Reading the interface of a minibinder against a YlxR family protein

The covered surface of the target, a YlxR family protein from Propionibacteriaceae, combined an exposed strand edge with neighbouring loops and helical segments. A 93-residue minibinder lay across it. All structures here were computational predictions, and all outcomes were computed from their interfaces, not measured.

Target sequence: MPTRTCVGCRVAAEQDELTRIVVSDGVFIVDAARRLPGRGAYVHPGCVAQAIRSRGVQRTLKVAAVPSDQLDELLRGLAAGSAV

Starting binder: QRHYINYIFLELSPDLSRRQARRAVRAVRRFKSLIFREYRRRSGDTSRPLAASAIARREGDNAVVRIRFRDGIRYIIRISRNDVRAEFVRFSQ

Structure prediction before any mutation:
Amino acid sequence: MPTRTCVGCRVAAEQDELTRIVVSDGVFIVDAARRLPGRGAYVHPGCVAQAIRSRGVQRTLKVAAVPSDQLDELLRGLAAGSAV
Amino acid sequence: QRHYINYIFLELSPDLSRRQARRAVRAVRRFKSLIFREYRRRSGDTSRPLAASAIARREGDNAVVRIRFRDGIRYIIRISRNDVRAEFVRFSQ
């Protein structure tokens, strides 16, 4: 099992402890089962607040013009265990 | 320029196969520009930026993506073995 660094707490963890987020042509994807190729941002559900404050997802995925409020909402859904 | 600031925030349900998940992402990317253009036209919403959320789930032998704007689910993409269809939903929840 690969280790990945959480973009919130910046601590390495086993990949299955983390939620994977990828972006593809303006679509942000929560890739919970890690079924998609490409660069991912990884975050503990408990570290979402830190990830939001640091803009770690945006930096890791190299996206500049992202509507922050909507991405923050998606990330908060991960912490609550629900997403739409 | 208007299209690249519109984002869909897609969750892939774990019950999808790898193939279904990849097809769902491709379908959302393919239809994204049309969906935002039609939503603005039908709703009168001129917000910039505009974003939608979406969930892709398995339903029987198919994958179904439900796309939600602030006034509810407005688009459904149905992905069967050999077909991909997008449709507008006027009165969904």

Each design was made from, and compared with, the incumbent, the leading binder at that point. Edits were always in the binder.

1. Phe9Glu replaced a first-strand ring that nestled among the target's Phe28, Gln70, Leu71 and Leu74. It was predicted to be very harmful. No reliable binding arrangement emerged, probably because a charged carboxylate is costly to bury in such a nonpolar pocket.

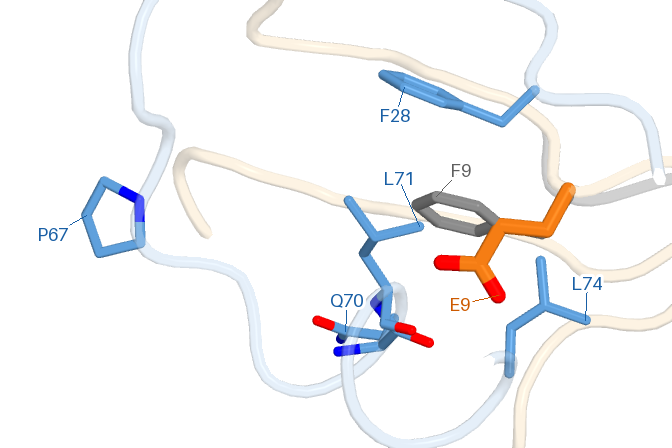
Phe9Glu beside target Phe28, Gln70, Leu71 and Leu74, with the old side chain gray, the new one orange and target residues blue. These views use one predicted model apiece and draw its polar contacts as dashes; the discussion ignores those that don't recur across predictions.

2. Leu10Arg came with Ala21Leu. Leu10 had rested on target Val27 and Ile29 and made backbone hydrogen bonds to Phe28 and Val30, while helical Ala21 touched target Arg35. Predicted binding became far weaker, and the binder could not be placed with confidence. Buried charge at position 10 or crowding at 21 could have been responsible.

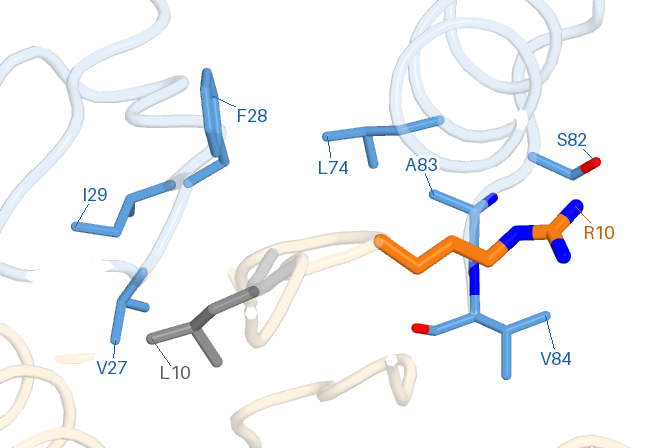
Leu10Arg, overlaid on the earlier pose, near target Val27, Phe28 and Ile29.

3. Ile8Ala and Val28Lys altered a strand residue whose backbone bonded to target Gly26 and Phe28, and a helix residue leaning on target Val27. The pair was predicted to be severely harmful, leaving no trustworthy pose. Alanine favors strands less than isoleucine, and lysine suits a nonpolar contact poorly, so either might have contributed.

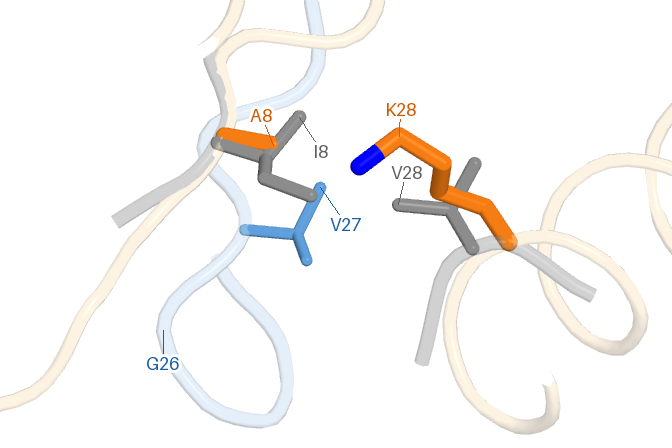
Ile8Ala and Val28Lys near target Gly26 and Val27.

4. Leu12Ser shortened a first-strand side chain touching target Ile29 and Leu36. The edit was predicted to be harmless but no improvement, so the incumbent stayed. Serine lost both nonpolar contacts yet kept the backbone hydrogen bond to target Val30, suggesting that the main chain mattered more here.

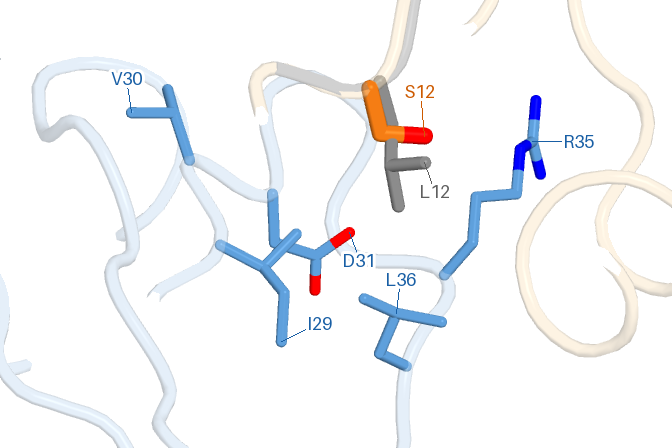
Leu12Ser with target Ile29, Val30 and Leu36.

5. Arg29Pro removed a helix residue's hydrogen bond to target Ser24 and its salt bridge to Asp25. Predicted binding was essentially unchanged, and the edit was not kept. Proline settled against target Asp25 and Val27, and binder Ile8 also reached Val27. That packing may have offset the polar losses, which are often cheap where water competes for the same groups.

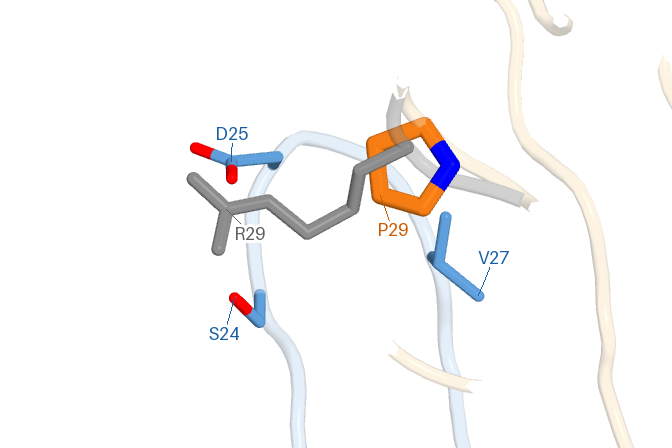
Arg29Pro with target Ser24, Asp25 and Val27.

6. Ala51Ser added a hydroxyl to a second-strand residue lying against target Gln70. This design was predicted to bind more tightly and became the incumbent. Ser51 hydrogen-bonded to Gln70, likely helping by giving that amide a polar partner with little added bulk. Binder Phe9 also took over contact with target Pro67 from binder Pro49.

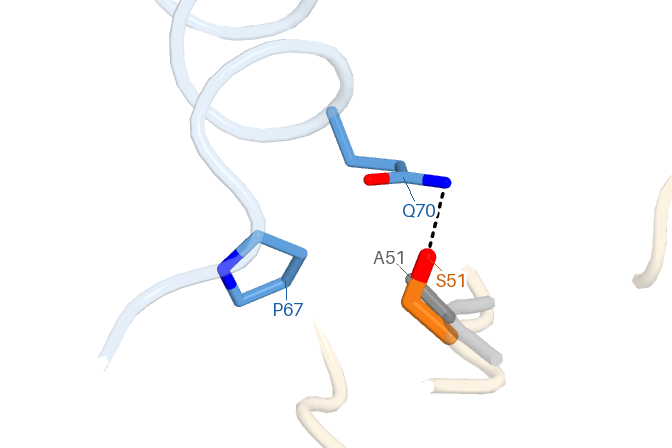
Ala51Ser beside target Pro67 and Gln70.

7. Ile8Ser changed, on its own, the residue whose backbone paired with target Gly26 and Phe28. Weaker binding was predicted. Only the bond to Phe28 survived. A branched side chain probably helped hold the strand extended, showing how a residue can matter through the backbone geometry it supports.

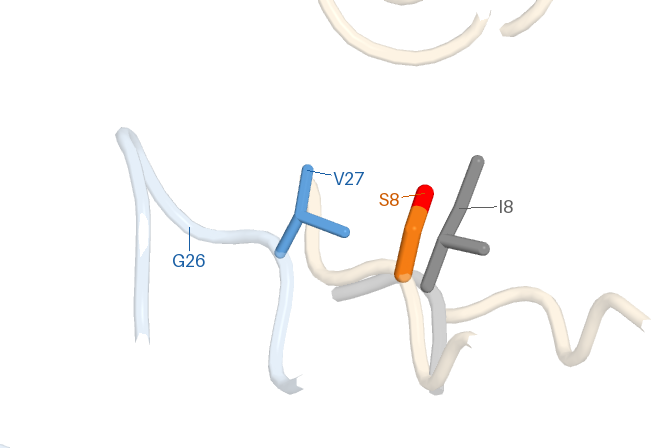
Ile8Ser near target Gly26 and Val27.

8. Asn6Leu changed a first-strand residue that only grazed target Gly26. The edit was predicted to be helpful and was carried forward. Leucine made no closer contact, but binder Arg2 gained backbone hydrogen bonds to target Lys62 and Ala64, and binder Tyr4 met target Asp25. The benefit seemed indirect, perhaps through better seating of the binder's N-terminal segment.

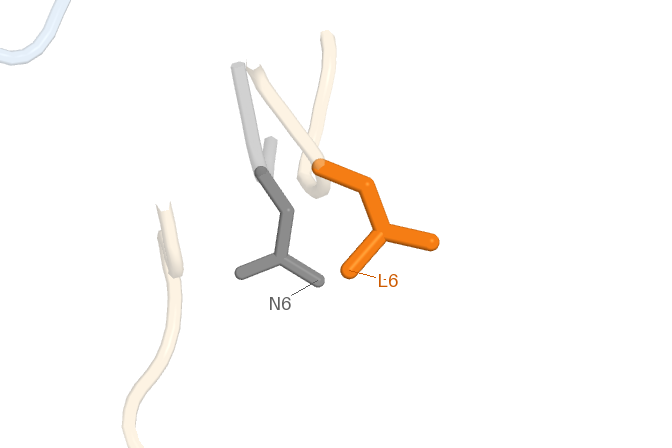
Asn6Leu, with no target residue near enough to draw.

9. Tyr4Thr was combined with Glu11Lys. Tyr4, in the N-terminal loop, had covered target Asp25, Gly26 and Val63, and Glu11 had touched target Val84. Together they were predicted to be harmful. Lys11 lay against target Val30, while Thr4 found no lasting partner and binder Arg2 lost its backbone bonds. Removing the ring may have loosened the loop, although the charge reversal could also have contributed.

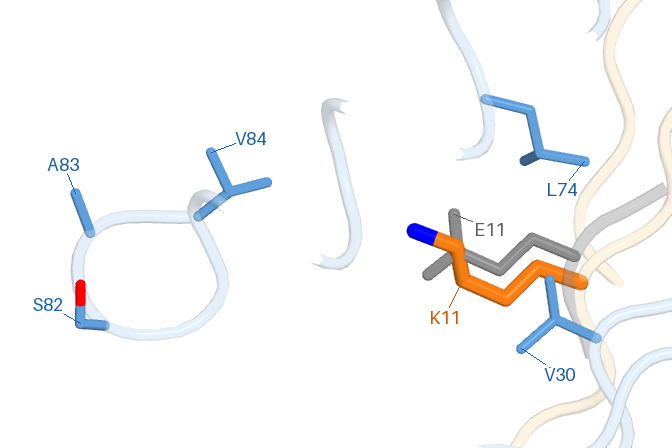
Glu11Lys near target Val30, Leu74 and Val84.

10. Leu6Ile swapped isomers at a position still only skimming target Gly26. The design was predicted to bind more weakly. Isoleucine sat just as loosely, but binder Tyr4, Ile8 and Arg22 lost contacts with target Val63, Val27 and Arg35, respectively. Its own contacts offered no explanation, though side-chain shape apparently mattered beyond hydrophobicity.

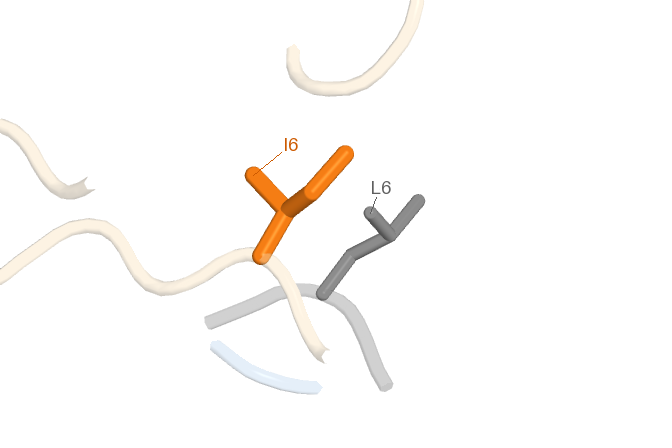
Leu6Ile, with no target residue within drawing range.

11. Ile8Gly and Ile55Gly stripped side chains from two strands. Ile8 now touched target Val27 besides pairing with Gly26 and Phe28, whereas Ile55 had no persistent target partner. The pair was predicted to be highly harmful. The binder shifted, Gly8 merely brushed target Phe28 and Leu74, and Gly55 remained uninvolved. Flexible glycines plausibly destabilized the sheet, consistent with the earlier small replacements at position 8.

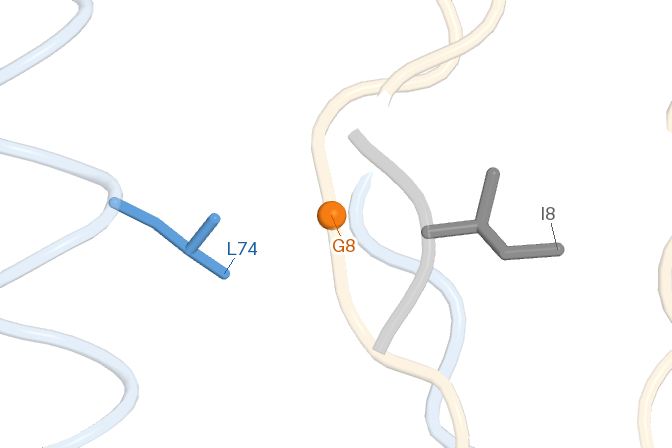
Ile8Gly near target Leu74, with the old binder overlaid on the new pose.

12. Arg22Glu reversed the charge of a helix residue that hydrogen-bonded to the backbone of target Arg35. Much weaker binding was predicted. Glutamate hardly reached target Leu36 and Pro37, and contacts from binder Arg2 and Tyr4 were lost too. Arginine can donate a hydrogen bond to a backbone carbonyl, which the shorter carboxylate cannot, and this probably cost the helix an anchor.

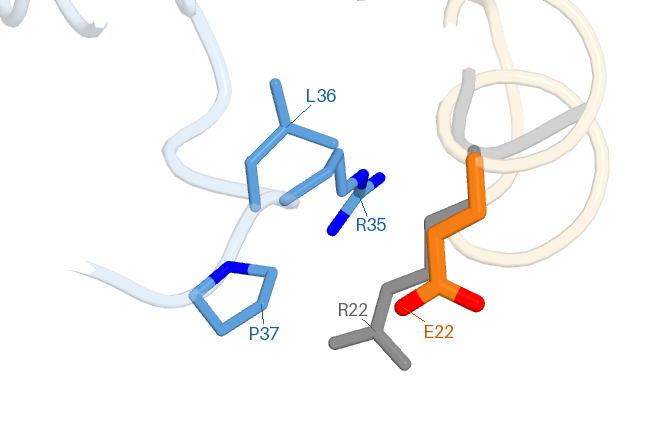
Arg22Glu with target Arg35, Leu36 and Pro37.

13. Glu11Tyr and Ala52Phe introduced rings where Glu11 had met target Val84 and Ala52 had lightly touched target Gln70. This combination was predicted to be harmful. Tyr11 reached target Val30 and Ala32, but Phe52 made no consistent contact and binder Arg2 lost its backbone bonds. The new packing apparently failed to repay that loss, and neither edit could be singled out.

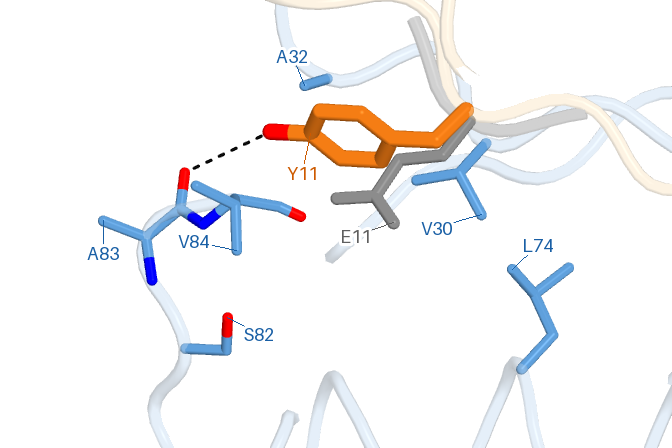
Glu11Tyr near target Val30, Ala32 and Val84.

14. Arg18Trp and Val28Tyr both lay in the first helix. Arg18 had rested against target Arg35, despite their like charges, and bonded to its backbone, while Val28 touched target Val27. The design was predicted to bind far more weakly. No dependable complex was obtained, so the lost hydrogen bond and crowding by either ring remained only possible causes.

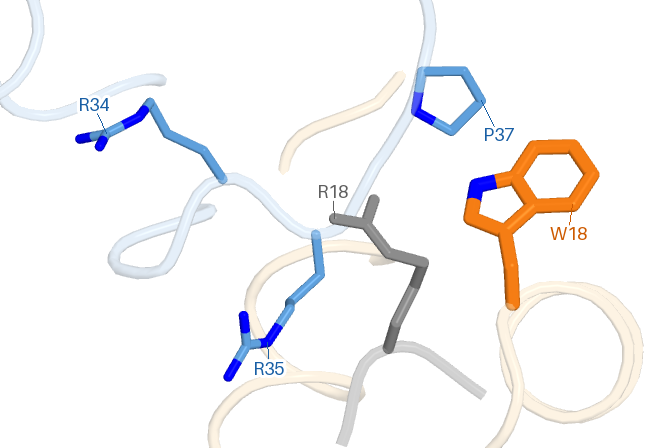
Arg18Trp, superimposed on the earlier pose, beside target Arg34, Arg35 and Pro37.

15. Ser53Leu accompanied Ser80Gly. Ser53, on the second strand, had scarcely reached target Gln70, and loop residue Ser80 had no stable target contact. Tighter binding was predicted, making this the incumbent. Leu53 lay against target Gln70 and Glu73, while binder Arg68 and Arg70 formed salt bridges to target Glu73 and Asp69, respectively. Fuller coverage of that helix was a likely reason, though Gly80, still uninvolved, might have acted through the fold.

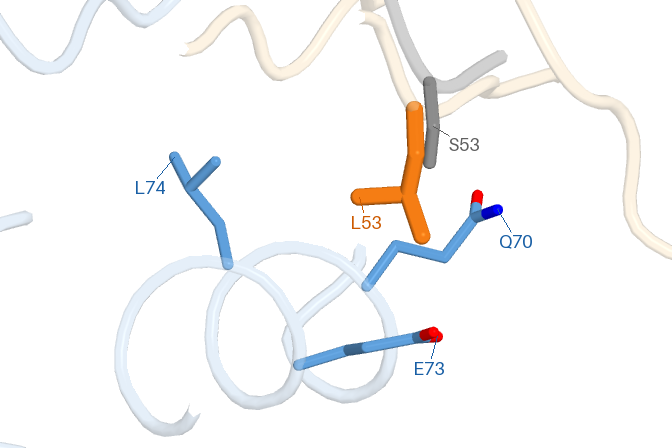
Ser53Leu against target Gln70, Glu73 and Leu74.

16. Glu11Asn was paired with Ile55Glu. Glu11 now only skirted target Val30 and Leu74, and Ile55 still lacked a regular partner. The edits were predicted to be helpful, and both were kept. Asn11 remained equally peripheral and Glu55 engaged nothing consistently, so the contacts left the gain unexplained.

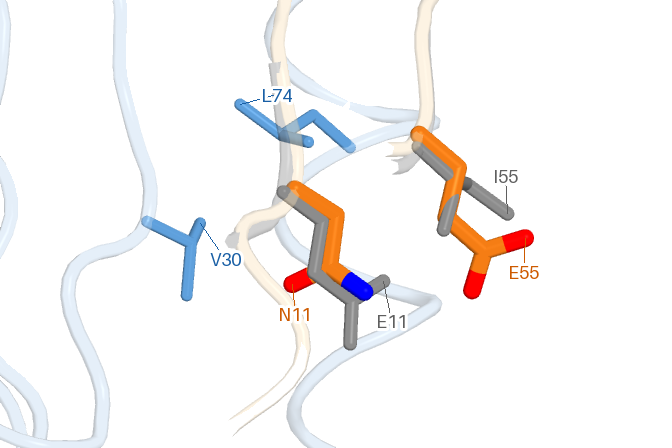
Glu11Asn and Ile55Glu with target Val30 and Leu74.

17. Phe9Tyr and Leu53Tyr edited two residues sharing target Gln70 and Leu74. Phe9 also touched target Phe28, Val66, Pro67 and Leu71, and Leu53 touched Glu73. Predicted binding weakened. Tyr9 stayed in the pocket and hydrogen-bonded to the backbone of target Val66, but Tyr53 made only glancing contact and binder Tyr7 lost target Pro67. The new bond apparently did not make up for poorer packing, whichever edit caused it.

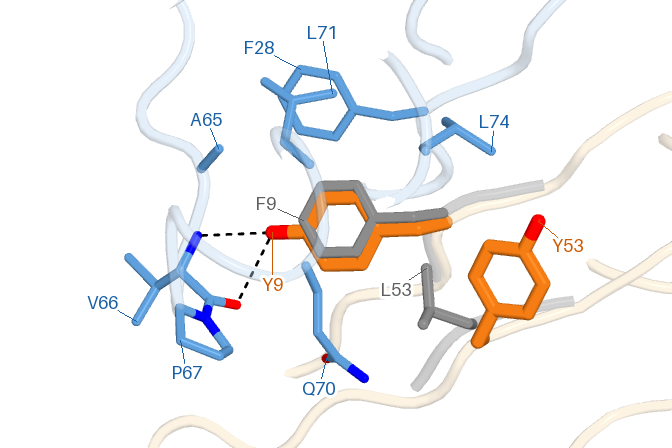
Phe9Tyr and Leu53Tyr among target Phe28, Val66, Gln70, Leu71 and Leu74.

18. Val28His and Leu53Gln put polar groups where Val28 had met target Val27 and Leu53 had covered target Gln70, Glu73 and Leu74. The pair was predicted to be strongly harmful. His28 only grazed Val27. Gln53 hydrogen-bonded to Gln70 and still touched Glu73, but lost Leu74, and binder Arg70 lost its own bond to Gln70. Polar bonds seemed a poor exchange for nonpolar contact, though the two edits were not separated.

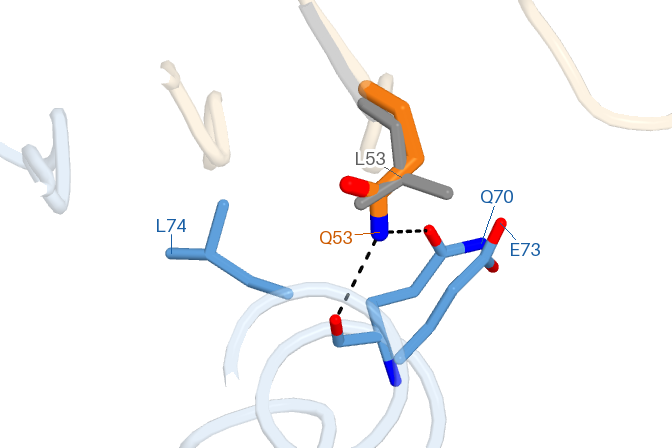
Leu53Gln beside target Gln70, Glu73 and Leu74.

The best overall was design 16, carrying Asn6Leu, Glu11Asn, Ala51Ser, Ser53Leu, Ile55Glu and Ser80Gly. Its interface was modelled with confidence, and it was predicted to bind far more tightly than the starting binder.

Final binder: QRHYILYIFLNLSPDLSRRQARRAVRAVRRFKSLIFREYRRRSGDTSRPLSALAEARREGDNAVVRIRFRDGIRYIIRIGRNDVRAEFVRFSQ

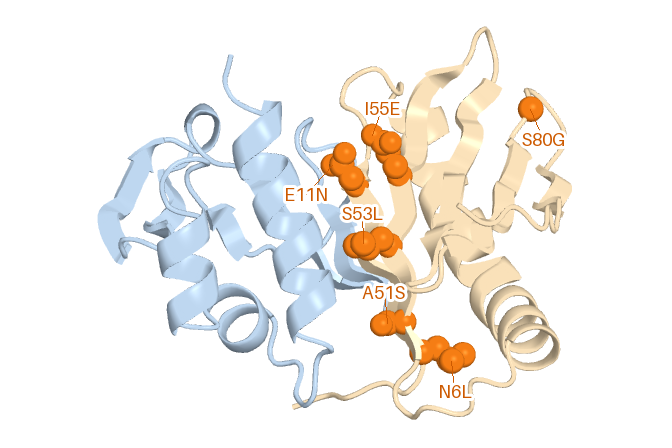
The whole final complex, with the target pale blue, the binder pale orange and side chains differing from the start as orange spheres.

For this target, the predictions favored a binder strand pairing through positions 8, 10 and 12 with the backbone from target Gly26 to Val30. They favored branched isoleucine at binder position 8 and phenylalanine at 9, filling the pocket lined by target Phe28, Leu71 and Leu74. Against the target's helix, a small hydrogen-bonding serine suited binder position 51 and leucine appeared to suit 53. Binder Arg22 supplied a donor for the backbone of target Arg35, while Leu6 seemed to support the N-terminal contacts indirectly.

Binder Tyr4, Leu10, Arg18 and Val28 looked worth keeping, although each was edited only alongside another residue. Positions 12 and 29 each tolerated a very different side chain. The predictions argued against negative charge at binder positions 9 and 22, small residues at 8 and, less certainly, larger or polar replacements for the aliphatic side chains at 10, 28 and 53.